# Designing an antibody against a head-to-tail connector protein

The target is a head-to-tail connector complex protein, or possibly one domain of it. The site spans strands, neighboring loops and a helical flank. The binder is an antibody Fv, numbered sequentially along each chain.

Target sequence: MRITWVIEDHGSDEATAETADGAAEALAAGVRQAYRDYDTATVAHVMLNVVAPLRMQLVTDGRFEVERGRTWEARIGGIFVTLSPN

Starting design: VH: EVQLVESGGGLVQPGGSLRLSCAASGYDLNITAINWVRQAPGKGLEWMGWILAKLDRSIYADSVKGRFTFSLDTSKSTAYLQMNSLRAEDTAVYYCARRPLNSDALYWGQGTLVTVSS VL: DIQMTQSPSSLSASVGDRVTITCKASQNILSFLAWYQQKPGKAPKALIYSASKLASGVPYRFSGSGSGTDFTLTISSLQPEDFATYYCQQDFDEVLTFGQGTKVEIK

In silico complex, binder last:
């Protein structure tokens, strides 16, 4: 499966993963890398209030859609995520 | 500094069409979600949807789905709102808006008035 | 859709009064709530983002509080220039929604 994320007005990136859990880990790592030069409070806010809820939806609703050959999409805060079948 | 400037509003007959423009400066529209919001005279704010070019995604509010279309021309830094089959209840000031990085607040253009009347 | 309910719909107050406006979300939106001020004939202006953070250039008499479903905008000492309509807005979901607005009138 392929995961793409857009951080509004900052950048975008993508990765491939074999499982929804692997895609969720790739999202977390990618967002943390994008915010690496930000202060600790900003990074903590994004990881707790944006990335964690996105990962939860990804491994539940996202997995369900992709297992059925459909694309799943979600947005929380300024982070947009697409999960698609290979 | 981020700036959004709407244009193209005016008087139009019921059943007619109109295209609004939202000229943007200070950011990359490819990774920017442009929101459209309208306000009927004396009424509250109604979110109409957003478009994000990088993911080829648009979300429309039910009230405008099928009649209105969002598009972008990133080479001109301009978003467009195509309105078709206009009705009297579409009379409103139309705004484009976006969120700055690390904020959950929208920043708005000045608005453009659309009047749908016989 | 996440419904946002503001209270009151309108109020009248005197200069110097403490004004409180509330906003209730139909589901948990964490801290993804913004407050806007709109004066007649003008576009909305951001006052508060992330439920409690003051937007740039906004006077300190404005403050926001709350999380989850219940949120409050407070004006600690109402000024003549605060005559406006105030809106809350959730940005938790990809479908954005506004409260119906609260009109603040100066006595």

All structures and binding outcomes here come from computation, not measurement. Each variant is built on and compared with the reference, the best design so far.

## 1. Heavy-chain I31→L and T32→V

Problem: Heavy-chain I31 packs against target V6, D9 and H10, while T32 hydrogen-bonds to target D9. What happens with leucine and valine?

Solution: The pair is predicted to be tolerated, and the reference stays. Heavy-chain L31 keeps a backbone hydrogen bond to target D9 but now packs on G11. V32 lacks threonine's hydroxyl and rests against target E8 and D9, apparently an even trade.

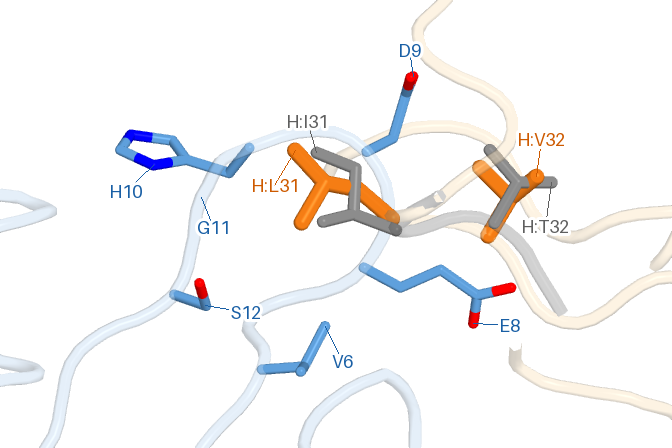
Heavy-chain I31→L and T32→V beside target E8, D9 and G11, with old side chains gray, new ones orange and target residues blue. Here and below, any dashes link polar atoms that lie close in one sampled model; only those that persist from model to model count as bonds in the text.

## 2. Heavy-chain I31→Y and L52→V, light-chain D91→E

Problem: Heavy-chain I31 and L52 share target V6, and light-chain D91 forms a salt bridge with target R75. Can all three change size?

Solution: Predicted binding is greatly reduced, and the reference stands. No reliable pose emerges, so the cause cannot be traced.

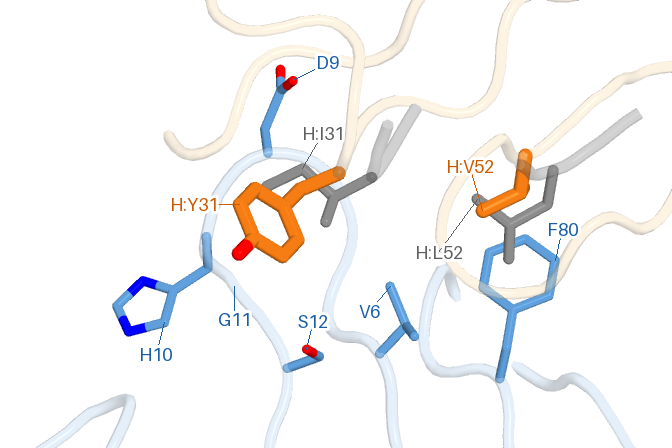
Heavy-chain I31→Y and L52→V near target V6, D9 and F80.

## 3. Heavy-chain I31→L and T32→V, light-chain S31→L

Problem: The first variant's mutations beside target D9 return, joined by one at light-chain S31, which has no steady contact. Does the addition matter?

Solution: This is a predicted gain and becomes the reference. Comparison with variant 1 credits light-chain S31→L, although the leucine only grazes target N49, too little to explain the result.

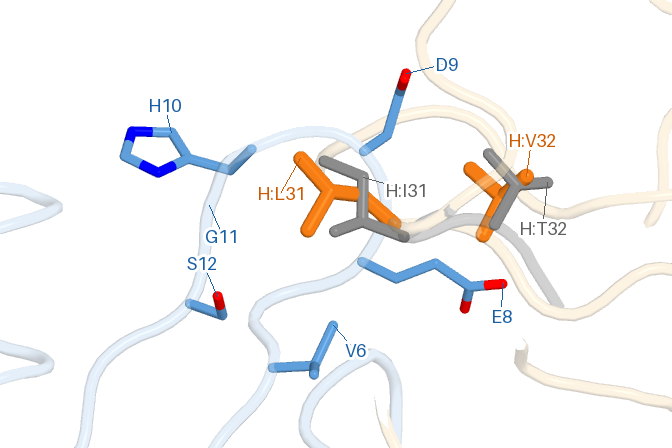
Heavy-chain I31→L and T32→V near target D9, H10 and G11.

## 4. Heavy-chain L52→R, R98→H and N102→H

Problem: Heavy-chain L52 packs on target V6 and F80, R98 pairs with target D9, and N102 hydrogen-bonds to target Y35. How do arginine and histidines fare?

Solution: The set is predicted to be severely damaging and is dropped. Without a dependable pose, we can only suspect a charge on a hydrophobic patch or the loss of a salt bridge.

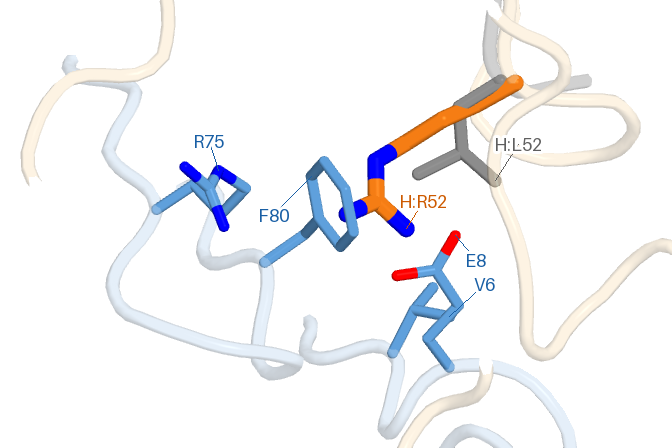
Heavy-chain L52→R, overlaid on the reference pose, near target V6 and F80.

## 5. Light-chain L30→R and F32→L

Problem: Light-chain L30 brushes target N49 and P53, and F32 lies against target N49, V50, I76 and G77. What follows from lengthening one and shrinking the other?

Solution: A large predicted gain makes this the reference. Light-chain R30 hydrogen-bonds to the backbone of target L48 and packs on N49 and P53. L32 retains target N49, V50 and I76. Arginine's reach probably helps anchor the helix, though neither mutation is tested alone.

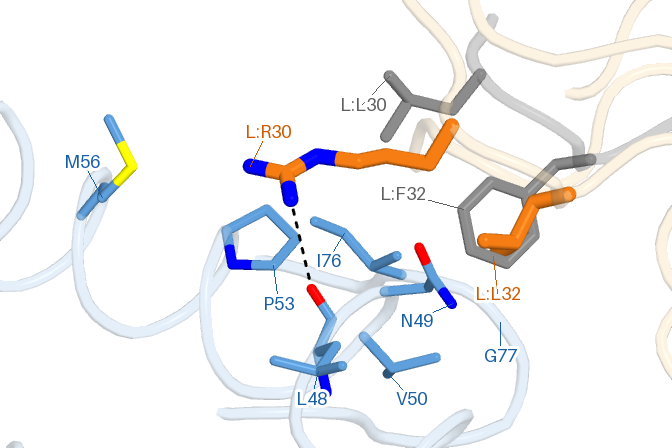
Light-chain L30→R and F32→L with target L48, N49, V50, P53 and I76.

## 6. Heavy-chain R57→P, light-chain L96→F

Problem: Heavy-chain R57 pairs with target E73 and hydrogen-bonds to the backbone of A74 and V81. Light-chain L96 skims target R75. Can rings replace them?

Solution: The pair is computed to be strongly unfavorable and is discarded. The pose is uncertain, but proline offers neither arginine's charge nor its hydrogen bonds, a plausible cause.

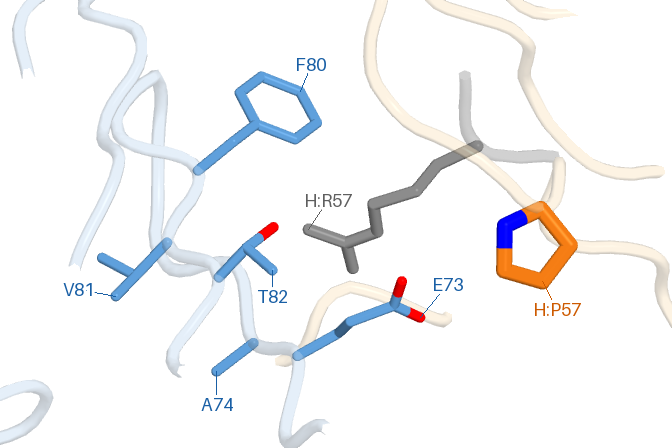
Heavy-chain R57→P, overlaid on the reference pose, near target E73, A74 and V81.

## 7. Heavy-chain L52→V, R99→Y, L101→N and N102→K

Problem: These residues meet the target at V6 and F80, G77 and G78, D9 and H10, and Y35 and Y38, respectively. What if all change together?

Solution: The variant underperforms badly in silico, so the reference holds. No convincing pose is found, and no single mutation can be blamed.

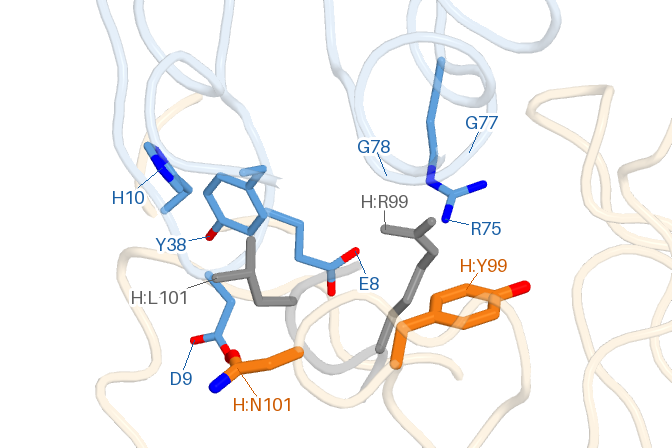
Heavy-chain R99→Y and L101→N near target D9, H10, G77 and G78.

## 8. Heavy-chain L55→I and R57→K, light-chain D91→S and D93→T

Problem: Heavy-chain L55 covers target T4, V6 and F80, and R57 pairs with target E73. Light-chain D91 and D93 engage target R75 by charge and a backbone hydrogen bond, respectively. What do these substitutions bring?

Solution: They bring a large predicted loss and are not kept. Heavy-chain I55 touches only target F80, while K57 preserves the salt bridge. Both light-chain bonds to target R75 disappear, perhaps leaving its charge poorly compensated.

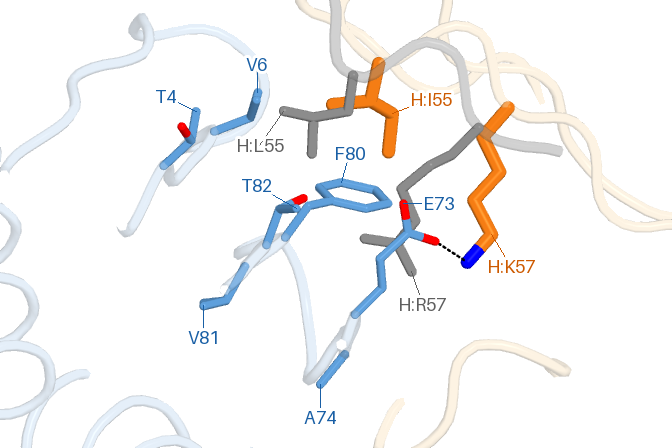
Heavy-chain L55→I and R57→K near target V6, E73 and F80.

## 9. Heavy-chain L52→F and P100→A, light-chain L31→D and S50→G

Problem: Heavy-chain L52 sits on target V6 and F80, and P100 grazes target D9. Light-chain L31 packs on target N49, and S50 brushes target H45. Where does this combination lead?

Solution: Predicted binding is reduced, and the reference remains. Heavy-chain F52 adds target E8, and light-chain D31 hydrogen-bonds to target H45 and N49. However, packing on target G11, R75 and F80 is lost elsewhere, possibly outweighing those additions.

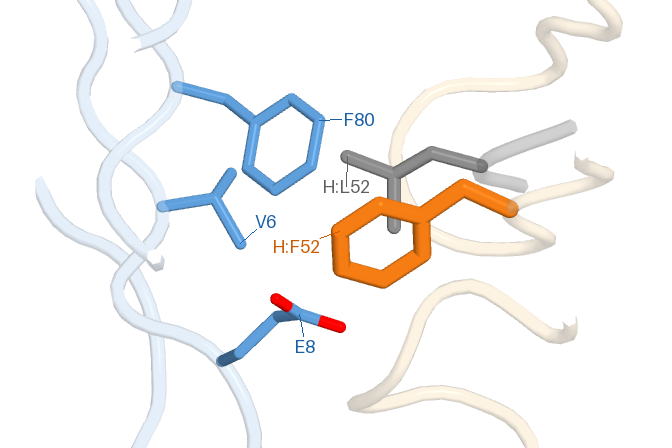
Heavy-chain L52→F with target V6, E8 and F80.

## 10. Heavy-chain A33→P, light-chain S50→G

Problem: Heavy-chain A33 makes a backbone hydrogen bond to target E8 and touches F80. Light-chain S50 lightly contacts target H45. Do proline and glycine suit these spots?

Solution: The pair is predicted to be highly damaging and is set aside. Heavy-chain P33 packs on target E8 and F80, but the hydrogen bond vanishes, likely because proline has no backbone NH. Light-chain G50 makes no steady contact.

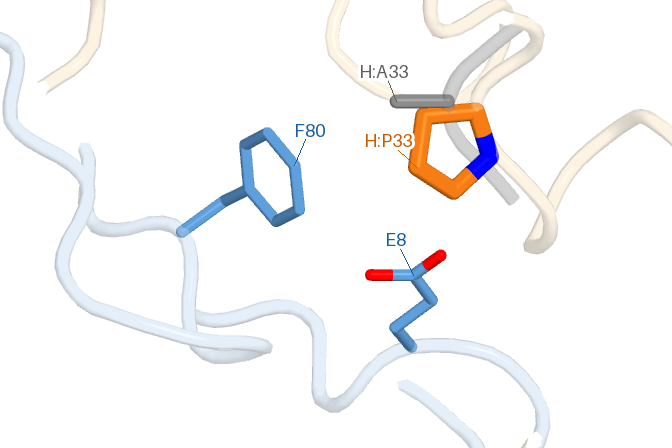
Heavy-chain A33→P beside target E8 and F80.

## 11. Heavy-chain R99→P, light-chain L96→D

Problem: Heavy-chain R99 rests on target G77 and G78, and light-chain L96 skims target R75. What does a more negative paratope do?

Solution: Predicted binding is essentially unchanged, as is the reference. Heavy-chain P99 loses contact, while light-chain D96 takes over the salt bridge to target R75 from light-chain D91. One acidic partner seems able to substitute for another.

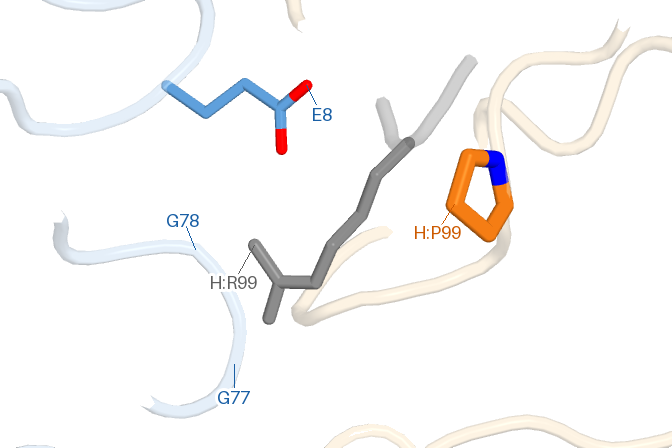
Heavy-chain R99→P near target E8, G77 and G78.

## 12. Heavy-chain Y27→F and L31→M, light-chain L31→Y

Problem: Heavy-chain Y27 has no steady contact, heavy-chain L31 meets target D9 and G11, and light-chain L31 meets target N49. How do other hydrophobic side chains compare?

Solution: They are predicted to be tolerated, without displacing the reference. Heavy-chain M31 reproduces leucine's contacts, probably helped by the bond to target D9 coming from its backbone. Both aromatic newcomers touch the target only lightly.

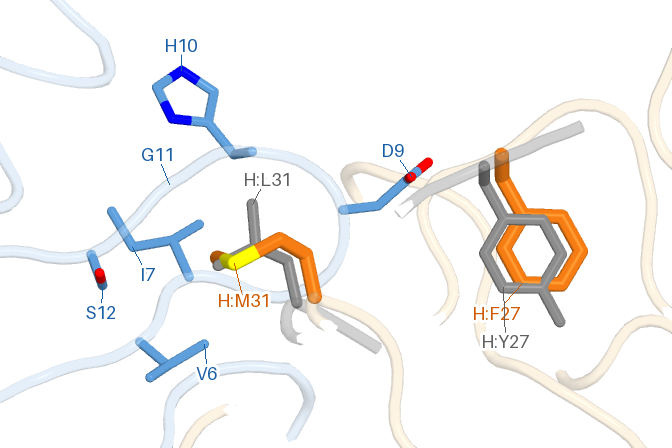
Heavy-chain L31→M and Y27→F near target D9, H10 and G11.

## 13. Heavy-chain W50→Q and R57→G

Problem: Heavy-chain W50 lies against target R75 and F80, and R57 binds target E73 and nearby backbone. What happens with smaller residues?

Solution: The result is a steep predicted loss, leaving the reference in place. Heavy-chain Q50 hydrogen-bonds to target R75 but abandons F80, and G57 holds nothing. The new bond probably cannot repay the lost aromatic packing and salt bridge.

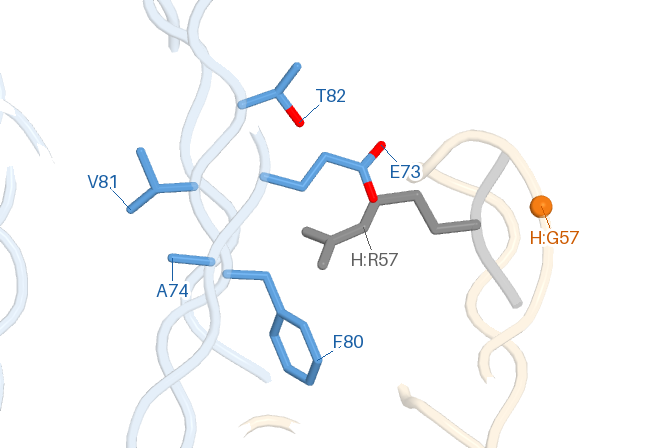
Heavy-chain R57→G near target E73, A74 and V81.

## 14. Heavy-chain L55→I and R57→K, light-chain S52→N and V95→P

Problem: Heavy-chain L55 and R57, on target T4, V6, F80 and E73, mutate as in variant 8. Light-chain S52 and V95 have no steady contacts. How does this grouping fare?

Solution: It outperforms the reference in silico and replaces it. Heavy-chain I55 keeps target F80, and K57 keeps target E73. Light-chain N52 and P95 stay clear of the target, so any contribution is presumably indirect. The contrast suggests that variant 8 suffered from losing its light-chain aspartates.

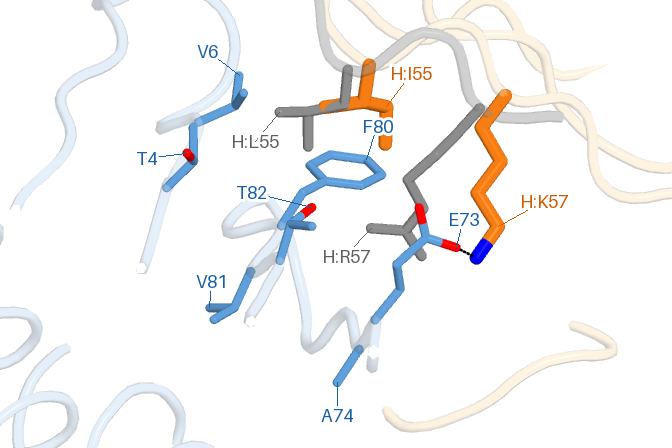
Heavy-chain R57→K and L55→I with target E73, F80 and V81.

## 15. Heavy-chain A33→G and R99→G, light-chain D93→L and L96→F

Problem: Heavy-chain A33 and R99 now both bond to target E8, while light-chain D93 and L96 brush target R75. Can glycines and hydrophobic residues stand in?

Solution: Predicted binding is sharply reduced, and the reference is retained. No trustworthy pose emerges; looser loops and lost charges are possible reasons.

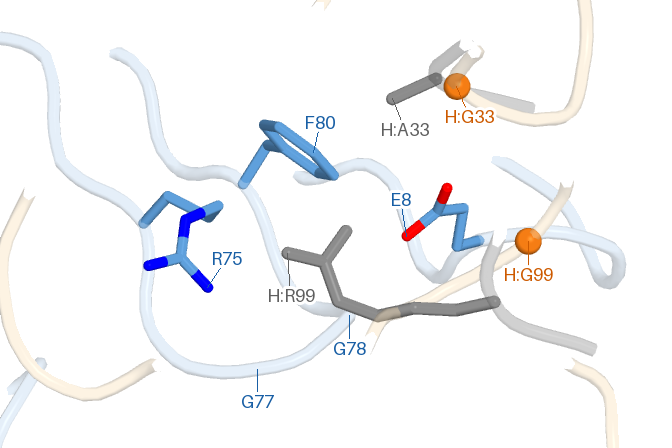
Heavy-chain R99→G and A33→G, overlaid on the reference pose, near target E8, R75 and G77.

## 16. Heavy-chain L52→F, L101→D and N102→F

Problem: Heavy-chain L52 packs on target F80, L101 on target D9 and H10, and N102 on target Y35. What do aromatic rings and an acid change?

Solution: The combination is computed to be unfavorable and is not adopted. Heavy-chain D101 adds hydrogen bonds to target H10 and Y38, F52 adds target V6 and E8, and F102 keeps target Y35. An acid beside target D9 may be costly, as may the bulkier residue 52.

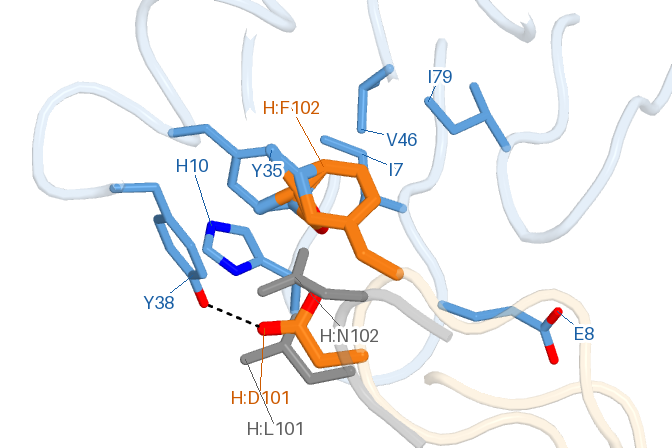
Heavy-chain L101→D and N102→F near target H10, Y35 and Y38.

## 17. Heavy-chain L52→F, light-chain R30→I

Problem: Heavy-chain L52 touches target F80, and light-chain R30 reaches target L48, N49 and P53. How does this pairing compare?

Solution: It underperforms heavily in silico, and the reference stays. Heavy-chain F52 again spans target V6, E8 and F80. Light-chain I30 loses the hydrogen bond to target L48 and only skims the helix. Since the other F52 variants lose less, removing this arginine likely matters.

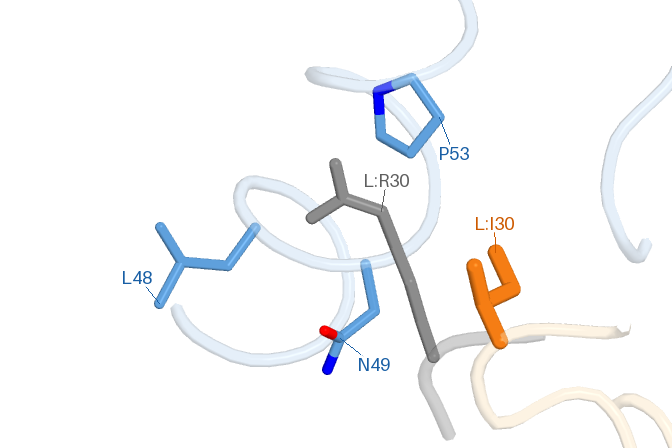
Light-chain R30→I beside target L48, N49 and P53.

## 18. Light-chain S50→R and D91→E

Problem: Light-chain S50 hydrogen-bonds to target H45, and D91 holds target R75 and the G77 backbone. What do longer side chains do?

Solution: Predicted binding is reduced, so the reference is kept. Light-chain R50 packs on target T42 and H45 without the hydrogen bond. E91 retains a backbone hydrogen bond to target R75 but loses the salt bridge and the bond to G77, suggesting that length matters alongside charge.

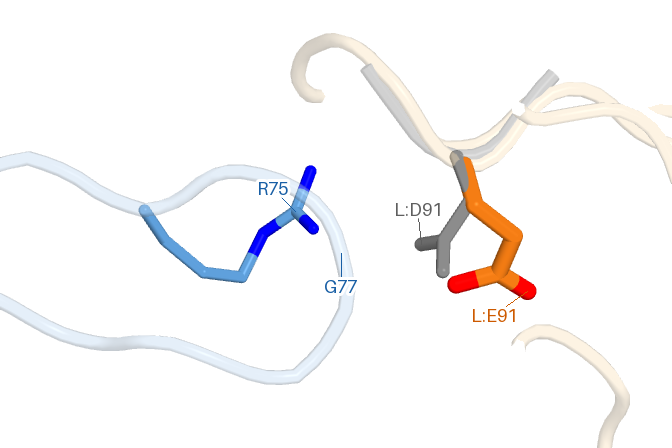
Light-chain D91→E with target R75 and G77.

## What this target wants

The best design is variant 14, which carries forward variants 3 and 5. Its modelled interface is confident, and its predicted binding is much improved over the start.

Final design: VH: EVQLVESGGGLVQPGGSLRLSCAASGYDLNLVAINWVRQAPGKGLEWMGWILAKIDKSIYADSVKGRFTFSLDTSKSTAYLQMNSLRAEDTAVYYCARRPLNSDALYWGQGTLVTVSS VL: DIQMTQSPSSLSASVGDRVTITCKASQNIRLLLAWYQQKPGKAPKALIYSANKLASGVPYRFSGSGSGTDFTLTISSLQPEDFATYYCQQDFDEPLTFGQGTKVEIK

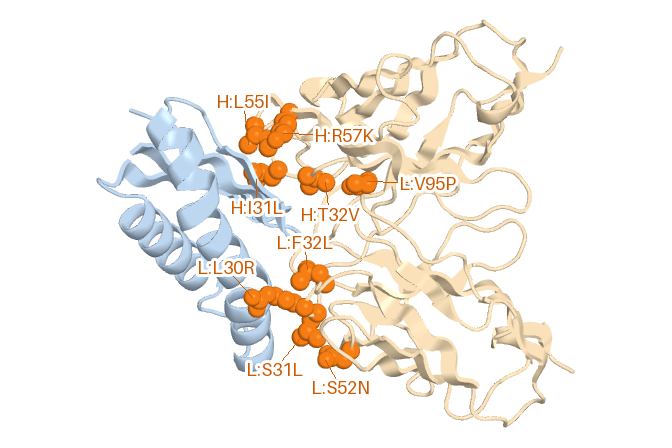
The final complex, with the target pale blue, the binder pale orange and side chains that differ from the start as orange spheres.

The predictions favor matching the target's charges: lysine or arginine at heavy-chain 57 for target E73, arginine at heavy-chain 98 for target D9, and a short acid, such as light-chain D91, for target R75. Heavy-chain 31, 33 and 101 supply backbone hydrogen bonds to the target's E8–D9 loop.

Around target F80, they favor heavy-chain W50, L52 and an aliphatic residue at 55. Along the helical flank, they favor light-chain R30 reaching the backbone of target L48, with leucines at light-chain 31 and 32.

They disfavor proline at heavy-chain 33, removing the charge at heavy-chain 57, replacing heavy-chain L52, and stripping the acids near target R75. These lessons remain inferences, because the mutations arrive in groups.